The target is a SnoaL-like domain-containing protein from Collinsella, possibly a single domain of it: MRVPLAHRSPTEMTSAFVHALWEGDGLDWLVGATAEDFIWIALAEEESCLDRAQAQEVYLARRDSFRGFKIVDECFEETVPSGPLRVVAGKIEFEDGYQGEAPCMHTEYVTAVLHWEDDCREFVHLHTSISKPFRK

The starting minibinder is: SRKELKRLQKRVFRLARKQGLSNLEASYAVVIAYLRANGILNYETMMVLHIQLMQEGHSEEEAEEILKRAEEIVAEA

Predicted complex (target, then binder):
Amino acid sequence: MRVPLAHRSPTEMTSAFVHALWEGDGLDWLVGATAEDFIWIALAEEESCLDRAQAQEVYLARRDSFRGFKIVDECFEETVPSGPLRVVAGKIEFEDGYQGEAPCMHTEYVTAVLHWEDDCREFVHLHTSISKPFRK
Amino acid sequence: SRKELKRLQKRVFRLARKQGLSNLEASYAVVIAYLRANGILNYETMMVLHIQLMQEGHSEEEAEEILKRAEEIVAEA
């Protein structure tokens, strides 16, 4: 399944993916918007360098933690703006949803690589820096 | 091939960690390996990584050193 492609730039698509992962239905994106050779690097310190199936499995196991996050600011910029591969870099600022304490503000740096062709637009690489969203 | 690229990325990550890079720093080596394998490792993409490292709190000199070590690890792998 592919996310509707006609209406989004690589930066808009990356923003939508990150929002889905951090705030909502990230599994739908991990299934439908990623290439077969997709790699997610640094999802969590112990689970670095995940292939597509591993990313889905790990995300499902930690989904409730992600759903407690709220993105409050973001900035994304396309760096390789032409050709069949695009690179998007940026960051998000988000609050964790830890109950019983004041929310903590976190910064996550993101680099994404996308296949970008007329009939196939999907993520092949997502690099999120290892931040401290999980309070280990 | 996709299998070969995946093996390369895992090898690169492990080698970087063995040489003392943090998980975050090792992740840059994997990104460099991927960009290189796809022919898009160039001045612009390296500058993106450099700026990202500085935005994460590294000095210009630290970012330069991390990326240099990452490139060396990719070349060895």
């Amino acid at each position: 399944m592919r996310v509707p492609l006609a209406h989004r730039s690589p930066t808009e698509m990356t923003s939508a993916f990150v929002h889905a992962l951090w705030e909502g239905d990230g599994l739908d994106w991990l299934v439908g918007a990623t290439a077969e050779d997709f790699i997610w690097i640094a999802l969590a310190e112990e689970e670095s360098c995940l292939d597509r199936a591993q990313a889905q499995e790990v995300y499902l196991a930690r989904r409730d933690s992600f759903r407690g996050f709220k993105i409050v600011d973001e900035c994304f910029e396309e760096t390789v703006p032409s050709g069949p591969l695009r690179v998007v870099a940026g960051k998000i600022e988000f609050e964790d949803g830890y109950q019983g304490e004041a929310p903590c503000m976190h910064t996550e740096y993101v680099t994404a690589v996308l296949h970008w062709e007329d009939d196939c637009r999907e993520f092949v690489h997502l690099h999120t820096s290892i931040s401290k969203p999980f309070r280990k | 091939s996709r299998k070969e690229l995946k093996r390369l990325q895992k090898r690169v990550f492990r080698l970087a960690r063995k040489q003392g890079l943090s998980n975050l720093e090792a992740s840059y080596a994997v990104v460099i390996a991927y960009l290189r394998a796809n022919g898009i490792l160039n001045y612009e993409t390296m500058m993106v990584l450099h700026i990202q490292l500085m935005q994460e709190g590294h000095s210009e000199e630290e970012a330069e050193e991390i990326l240099k070590r990452a490139e060396e690890i990719v070349a060895e792998a």

All structures and effects on binding described here come from computation, not experiment.

What happens when the binder receives V48I/Q55E? In its third helix, Val48 packs on the target's Thr79, while Gln55 lies against Tyr109 and shares a backbone hydrogen bond with it. The modelled interface holds level, and the starting design remains the incumbent, the best so far. Ile48 also reaches Ala89, and Glu55 keeps the packing but loses the bond. A gain and a loss may cancel, or neither may matter.

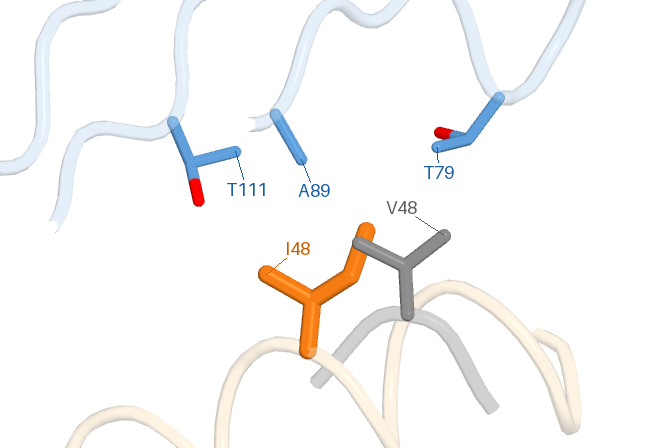
V48I near the target's Thr79, Ala89 and Thr111, with the old side chain gray, the new one orange and target residues blue. The close-ups each come from a single predicted structure, whose polar contacts are dashed; the discussion ignores those that don't recur across predictions.

What does N23Q do in the binder's second helix, where Asn23 has no steady partner? It leaves the modelled interface much as it was and is not kept. The longer glutamine hydrogen-bonds to the backbone of the target's Glu45, but this may be worth little more than the bond to water it replaces.

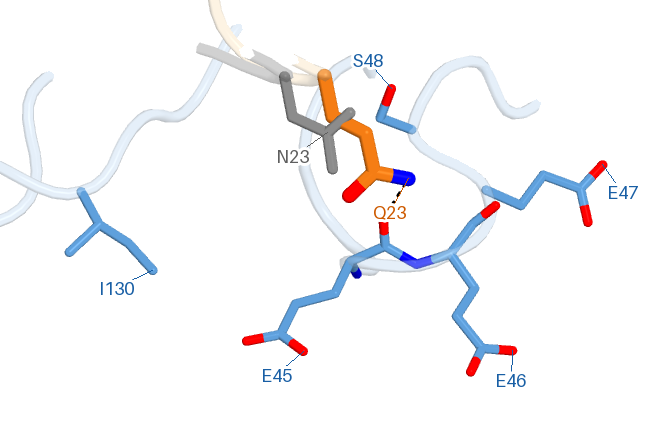
N23Q beside the target's Glu45 to Ser48 and Ile130.

How does the combination N23Q/V48I fare, replacing the unpartnered Asn23 and the valine on the target's Thr79? The modelled interface is no better or worse, so neither mutation stays. Gln23 now has a backbone hydrogen bond with the target's Ser48, and Ile48 touches Thr79, Ala89 and Thr111. Extra contacts need not bring a predicted gain.

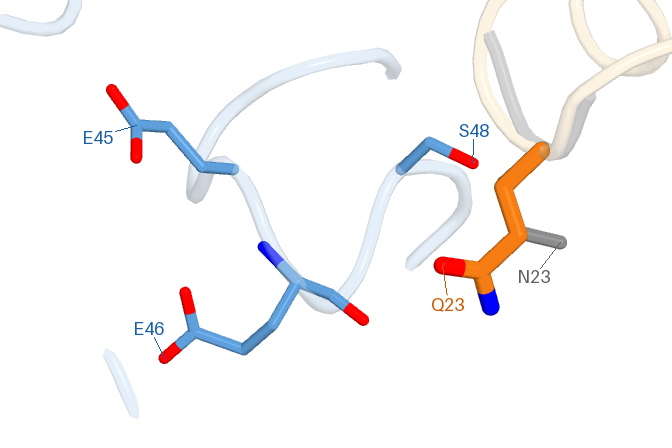
N23Q near the target's Glu45, Glu46 and Ser48, with the old binder laid onto the new pose.

What follows from K10T in the first helix, where Lys10 only grazes the target's Cys49 and Gln54? The modelled interface is essentially unchanged, and the incumbent stands. Threonine finds no steady partner, but in this pose the lysine probably offered little to lose.

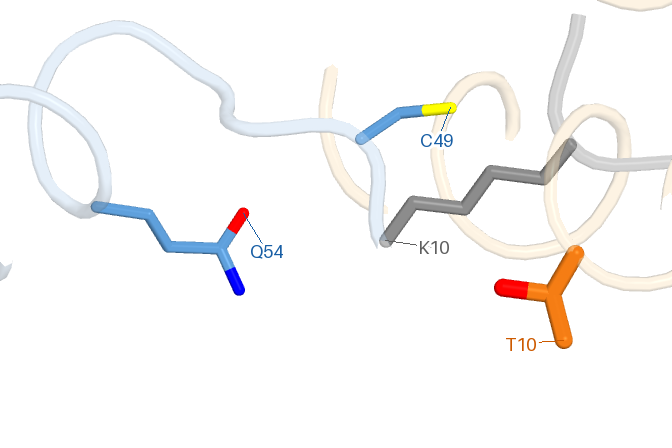
K10T with the target's Cys49 and Gln54.

What about F13D, which puts a charge in place of a first-helix ring resting on the target's Ser48? The modelled interface comes out about even, and Phe13 stays. Aspartate hardly reaches Ser48, and the binder shifts: its Ile40 trades the target's Leu85 for Val80, its Ser27 meets Ile41, and its Val48 meets Ala89. This resettling may offset the lost ring.

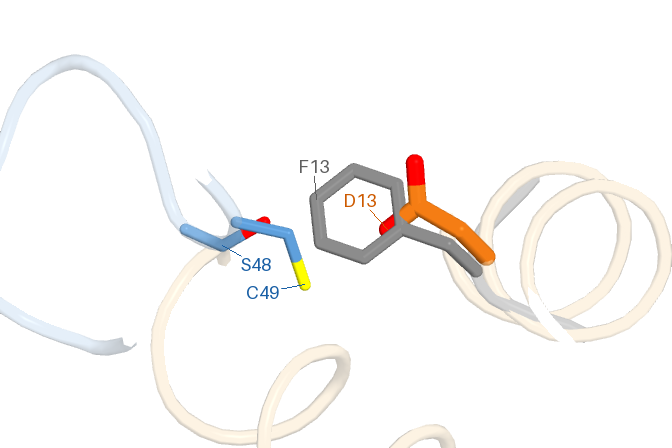
F13D near the target's Ser48 and Cys49, with the old binder laid onto the new pose.

How does the second helix take L35S, given that Leu35 just brushes the target's Val113? The modelled interface rates about the same, and the mutation is dropped. The variant has no reliable pose, however, so this is weak evidence that serine is tolerated.

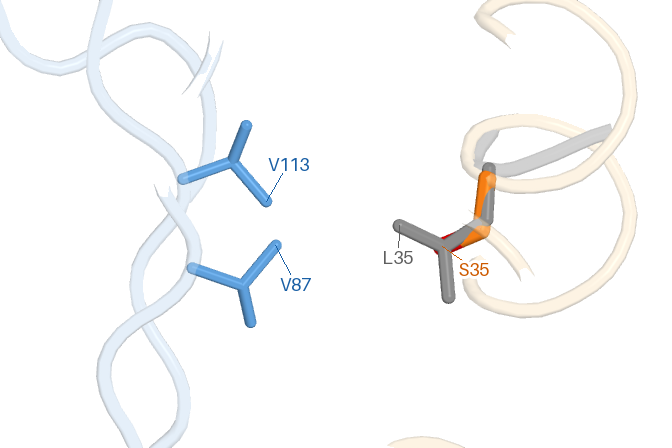
L35S with the target's Val87 and Val113.

What is the effect of K6V, which removes a salt bridge between the first helix and the target's Asp51? The modelled interface improves, and this variant becomes the incumbent. Val6 packs on the target's Ile39. Covering that hydrophobic side chain plausibly pays better than an ion pair that water can compete with.

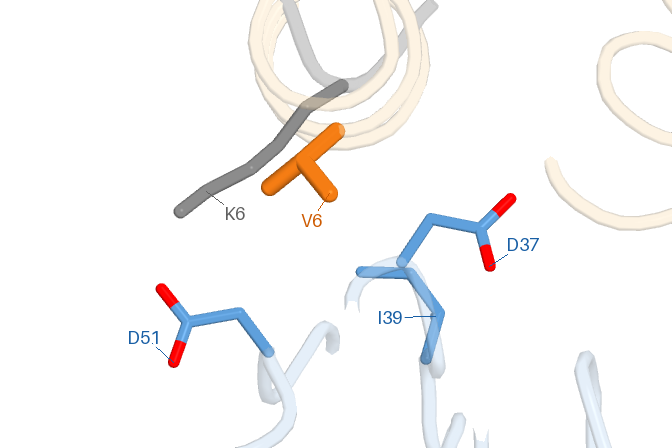
K6V among the target's Asp37, Ile39 and Asp51.

On this incumbent, what does Q55E do alone to a glutamine that packs and bonds with the target's Tyr109? The modelled interface deteriorates, so Gln55 stays. Glu55 keeps those contacts and adds a hydrogen bond to Tyr109, while the binder's Arg2 bonds to His115 and its Leu24 leaves Ser129. The local contacts do not explain the decline.

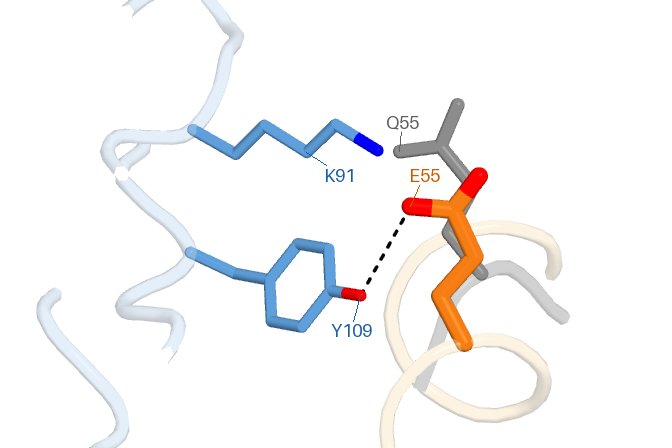
Q55E with the target's Lys91 and Tyr109.

And Q55I, which offers the target's Tyr109 a hydrophobic neighbour in place of that glutamine? Here the modelled interface deteriorates too, and the incumbent holds. Isoleucine scarcely meets the ring, the binder's Gln9 comes off Ile39, and its Glu56 loses a hydrogen bond to Ser129. The branched side chain may fit poorly, though contact with Tyr109 cannot be the whole story, since glutamate kept it.

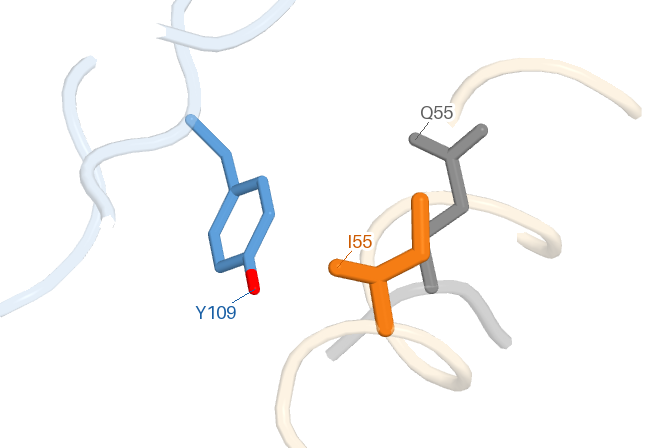
Q55I beside the target's Tyr109.

What comes of Q9F in the first helix, where Gln9 packs on the target's Ile39 and hydrogen-bonds to His125? The modelled interface deteriorates sharply, and the mutation is discarded. No dependable pose emerges. Phenylalanine cannot supply the amide's hydrogen bond and may be too bulky for the site.

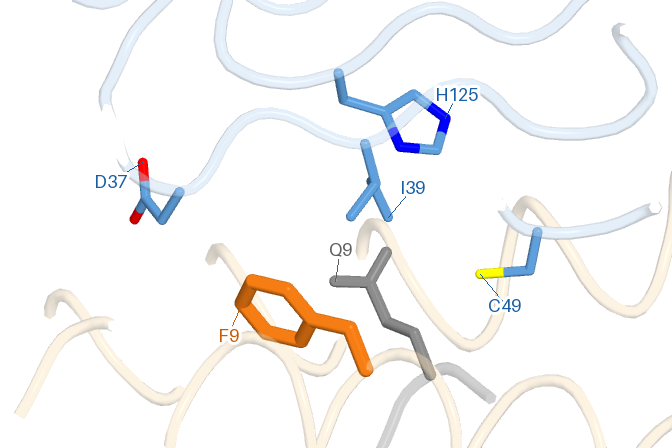
Q9F among the target's Asp37, Ile39, Cys49 and His125.

What does R2T do near the binder's N-terminus, where Arg2 lies against the target's Asp37? It makes the modelled interface deteriorate, so arginine remains. Thr2 still touches Asp37, and the binder's Ser27 gains His127, but its Leu24 and Glu56 both lose Ser129. A long, positive side chain probably suits this acidic loop better.

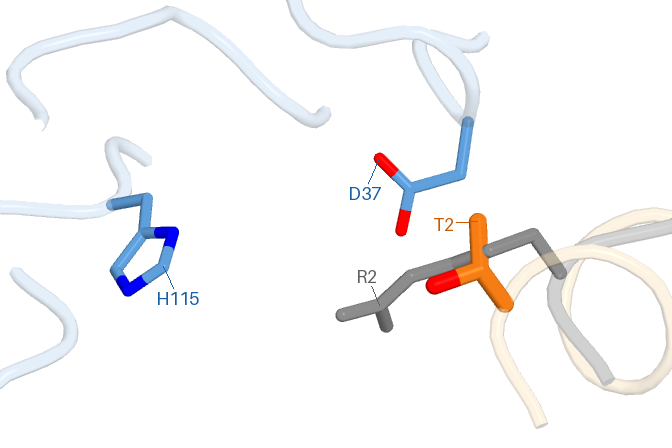
R2T with the target's Asp37 and His115.

How does Y34L play out, when Tyr34 of the second helix packs on the target's Val113, Val124 and His125? The modelled interface improves greatly, giving a new incumbent. Leu34 retains Val113 and His125, and the pose shifts. The binder's Leu5 now meets Asp37, and its Gln9 bonds to the backbone of Asp37 and Val124, although its Val6 leaves Ile39, its Lys10 leaves Gln54 and its Leu24 leaves Ser129. The smaller hydrophobic side chain seems to let the helices seat better against the target's strands.

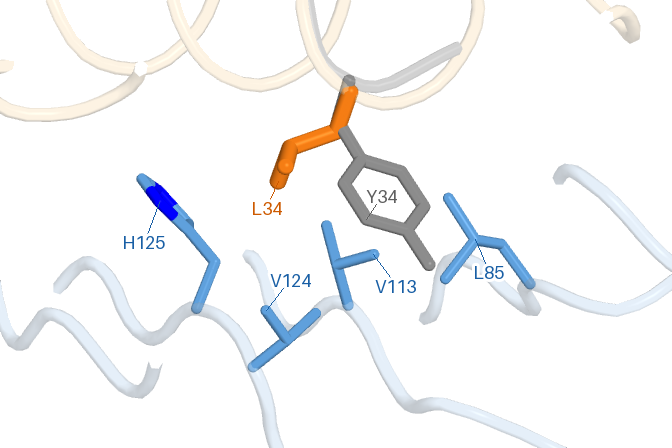
Y34L among the target's Leu85, Val113, Val124 and His125, with the old binder laid onto the new pose.

What happens with E56H in the third helix, where Glu56 rests on the target's Tyr109? The modelled interface deteriorates, and Glu56 is retained. Histidine still packs on Tyr109, and contacts appear elsewhere with the target's Val87, Val80 and Thr79. However, the binder's Leu34 loses His125 and its Gln52 loses a hydrogen bond to Thr111, so the cost may lie away from the mutation.

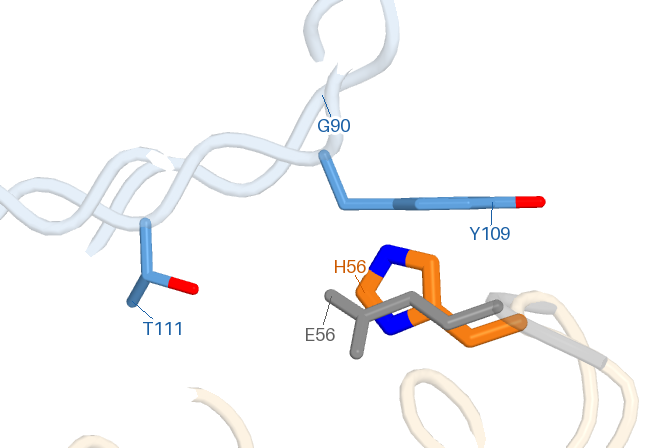
E56H near the target's Gly90, Tyr109 and Thr111.

What does K10L do, now that Lys10 packs on the target's Ile39 and Asp51 and forms a salt bridge with the latter? The modelled interface deteriorates, leaving the incumbent in place. Leucine only skims Ile39 and Cys49 and cannot pair with Asp51. Position 10 tolerated threonine when it was hardly engaged, so its importance apparently depends on the pose.

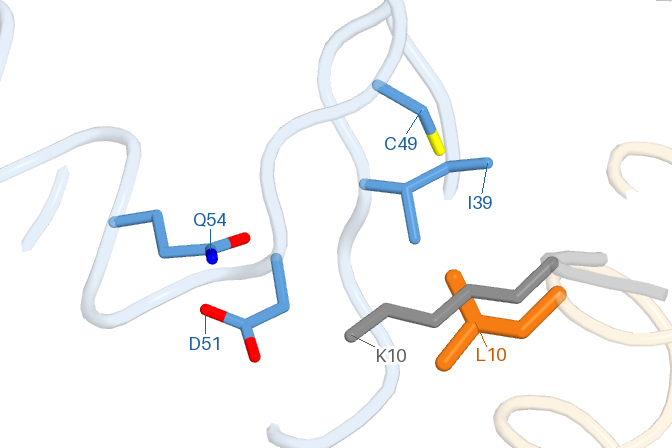
K10L among the target's Ile39, Cys49, Asp51 and Gln54.

What results from S27V in the second helix, where Ser27 hydrogen-bonds to the target's His125 and packs on His127? A steep deterioration of the modelled interface rules it out. The variant cannot be placed with confidence. Valine lacks the hydroxyl and adds a branch, probably a poor match for a tight polar site.

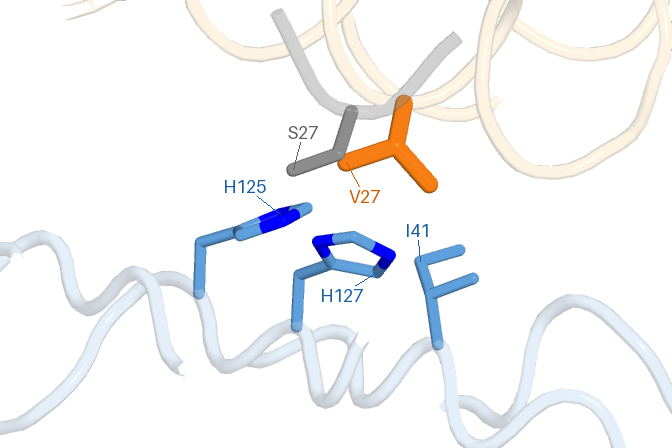
S27V with the target's Ile41, His125 and His127.

How does K10H fare in place of the lysine that lies on the target's Ile39 and pairs with Asp51? The modelled interface deteriorates, and Lys10 stays. His10 packs on Cys49 instead, while the binder's Asn23 loses Ile41. Shorter and mostly uncharged, histidine, like leucine, appears unable to replace the salt bridge.

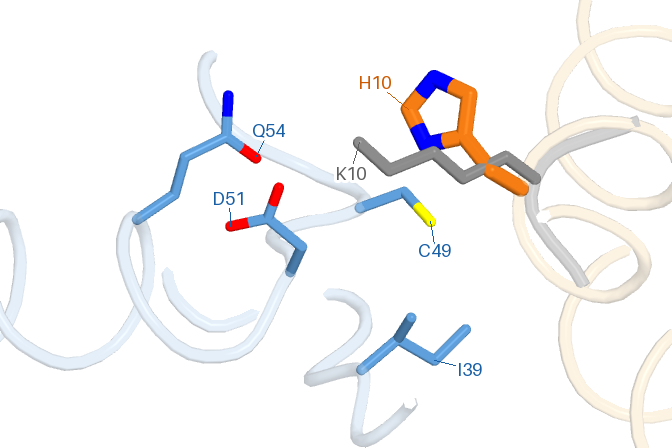
K10H among the target's Ile39, Cys49, Asp51 and Gln54.

What does L5M/H58Y do, when Leu5 in the first helix packs on the target's Asp37 and His58, in a binder loop, has no steady partner? The modelled interface improves, and both mutations enter the incumbent. Met5 stays on Asp37, and Tyr58 lightly touches Pro133. The binder's Arg2 gains Glu36, its Lys10 bonds to Gln54 and its Leu24 meets Tyr109, while its Phe13 leaves Ser48 and its Gln52 loses the Thr111 bond. Small adjustments across the interface may be responsible, and neither mutation can be credited alone.

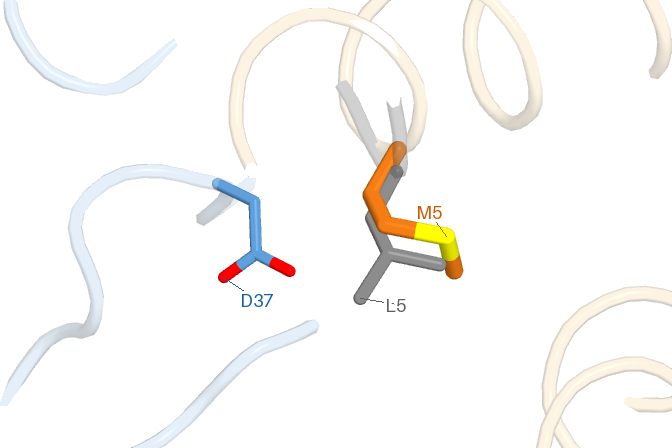
L5M beside the target's Asp37.

What does Q55E do here, where the binder's Gln55 makes only glancing contact with the target's Glu77? The modelled interface shows no appreciable change, and glutamine is kept. Glu55 sits near the like charge of Glu77 without an evident penalty, perhaps because the position is now peripheral.

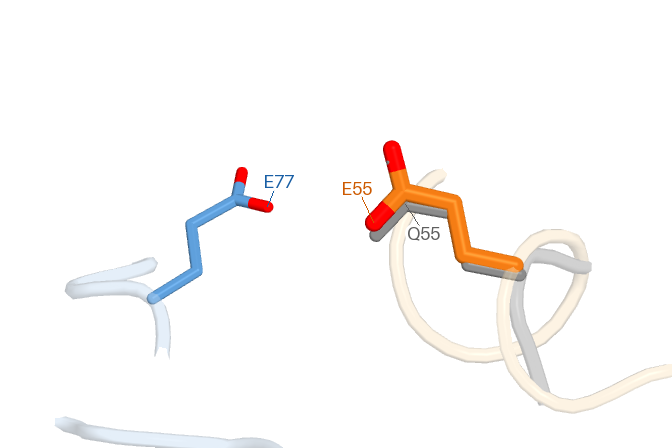
Q55E beside the target's Glu77.

The best design overall carries L5M/K6V/Y34L/H58Y, and its modelled interface is confidently predicted and greatly improved over the start: SRKEMVRLQKRVFRLARKQGLSNLEASYAVVIALLRANGILNYETMMVLHIQLMQEGYSEEEAEEILKRAEEIVAEA

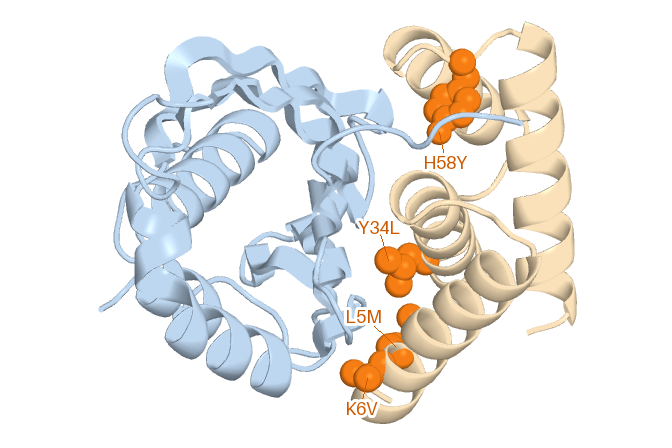
The final complex, with the target pale blue, the binder pale orange and side chains that differ from the start as orange spheres.

The predictions favor a binder whose second helix lays aliphatic side chains on the target's strands: Val31 on Val87 and Val113, Leu35 on Val80, and Leu34 on Val113, Val124 and His125, where leucine does far better than tyrosine. Beside these, position 27 appears to need a small hydrogen-bonding residue such as serine for the target's His125 and His127.

In the first helix, they favor an amide at 9 for the target's His125 and the backbone of Asp37 and Val124, lysine at 10 for Asp51 and Gln54, and arginine at 2 for Glu36 and Asp37. Valine is preferred to lysine at 6, finishing beside Met5 on the target's Asp37. The third helix rests on the target's Thr79, Ala89 and Tyr109, and no replacement tried for Val48, Gln55 or Glu56 helps. The changes to avoid most are hydrophobic replacements for the binder's Gln9 and Ser27, followed by loss of the positive charge at 2 or, once it pairs with Asp51, at 10.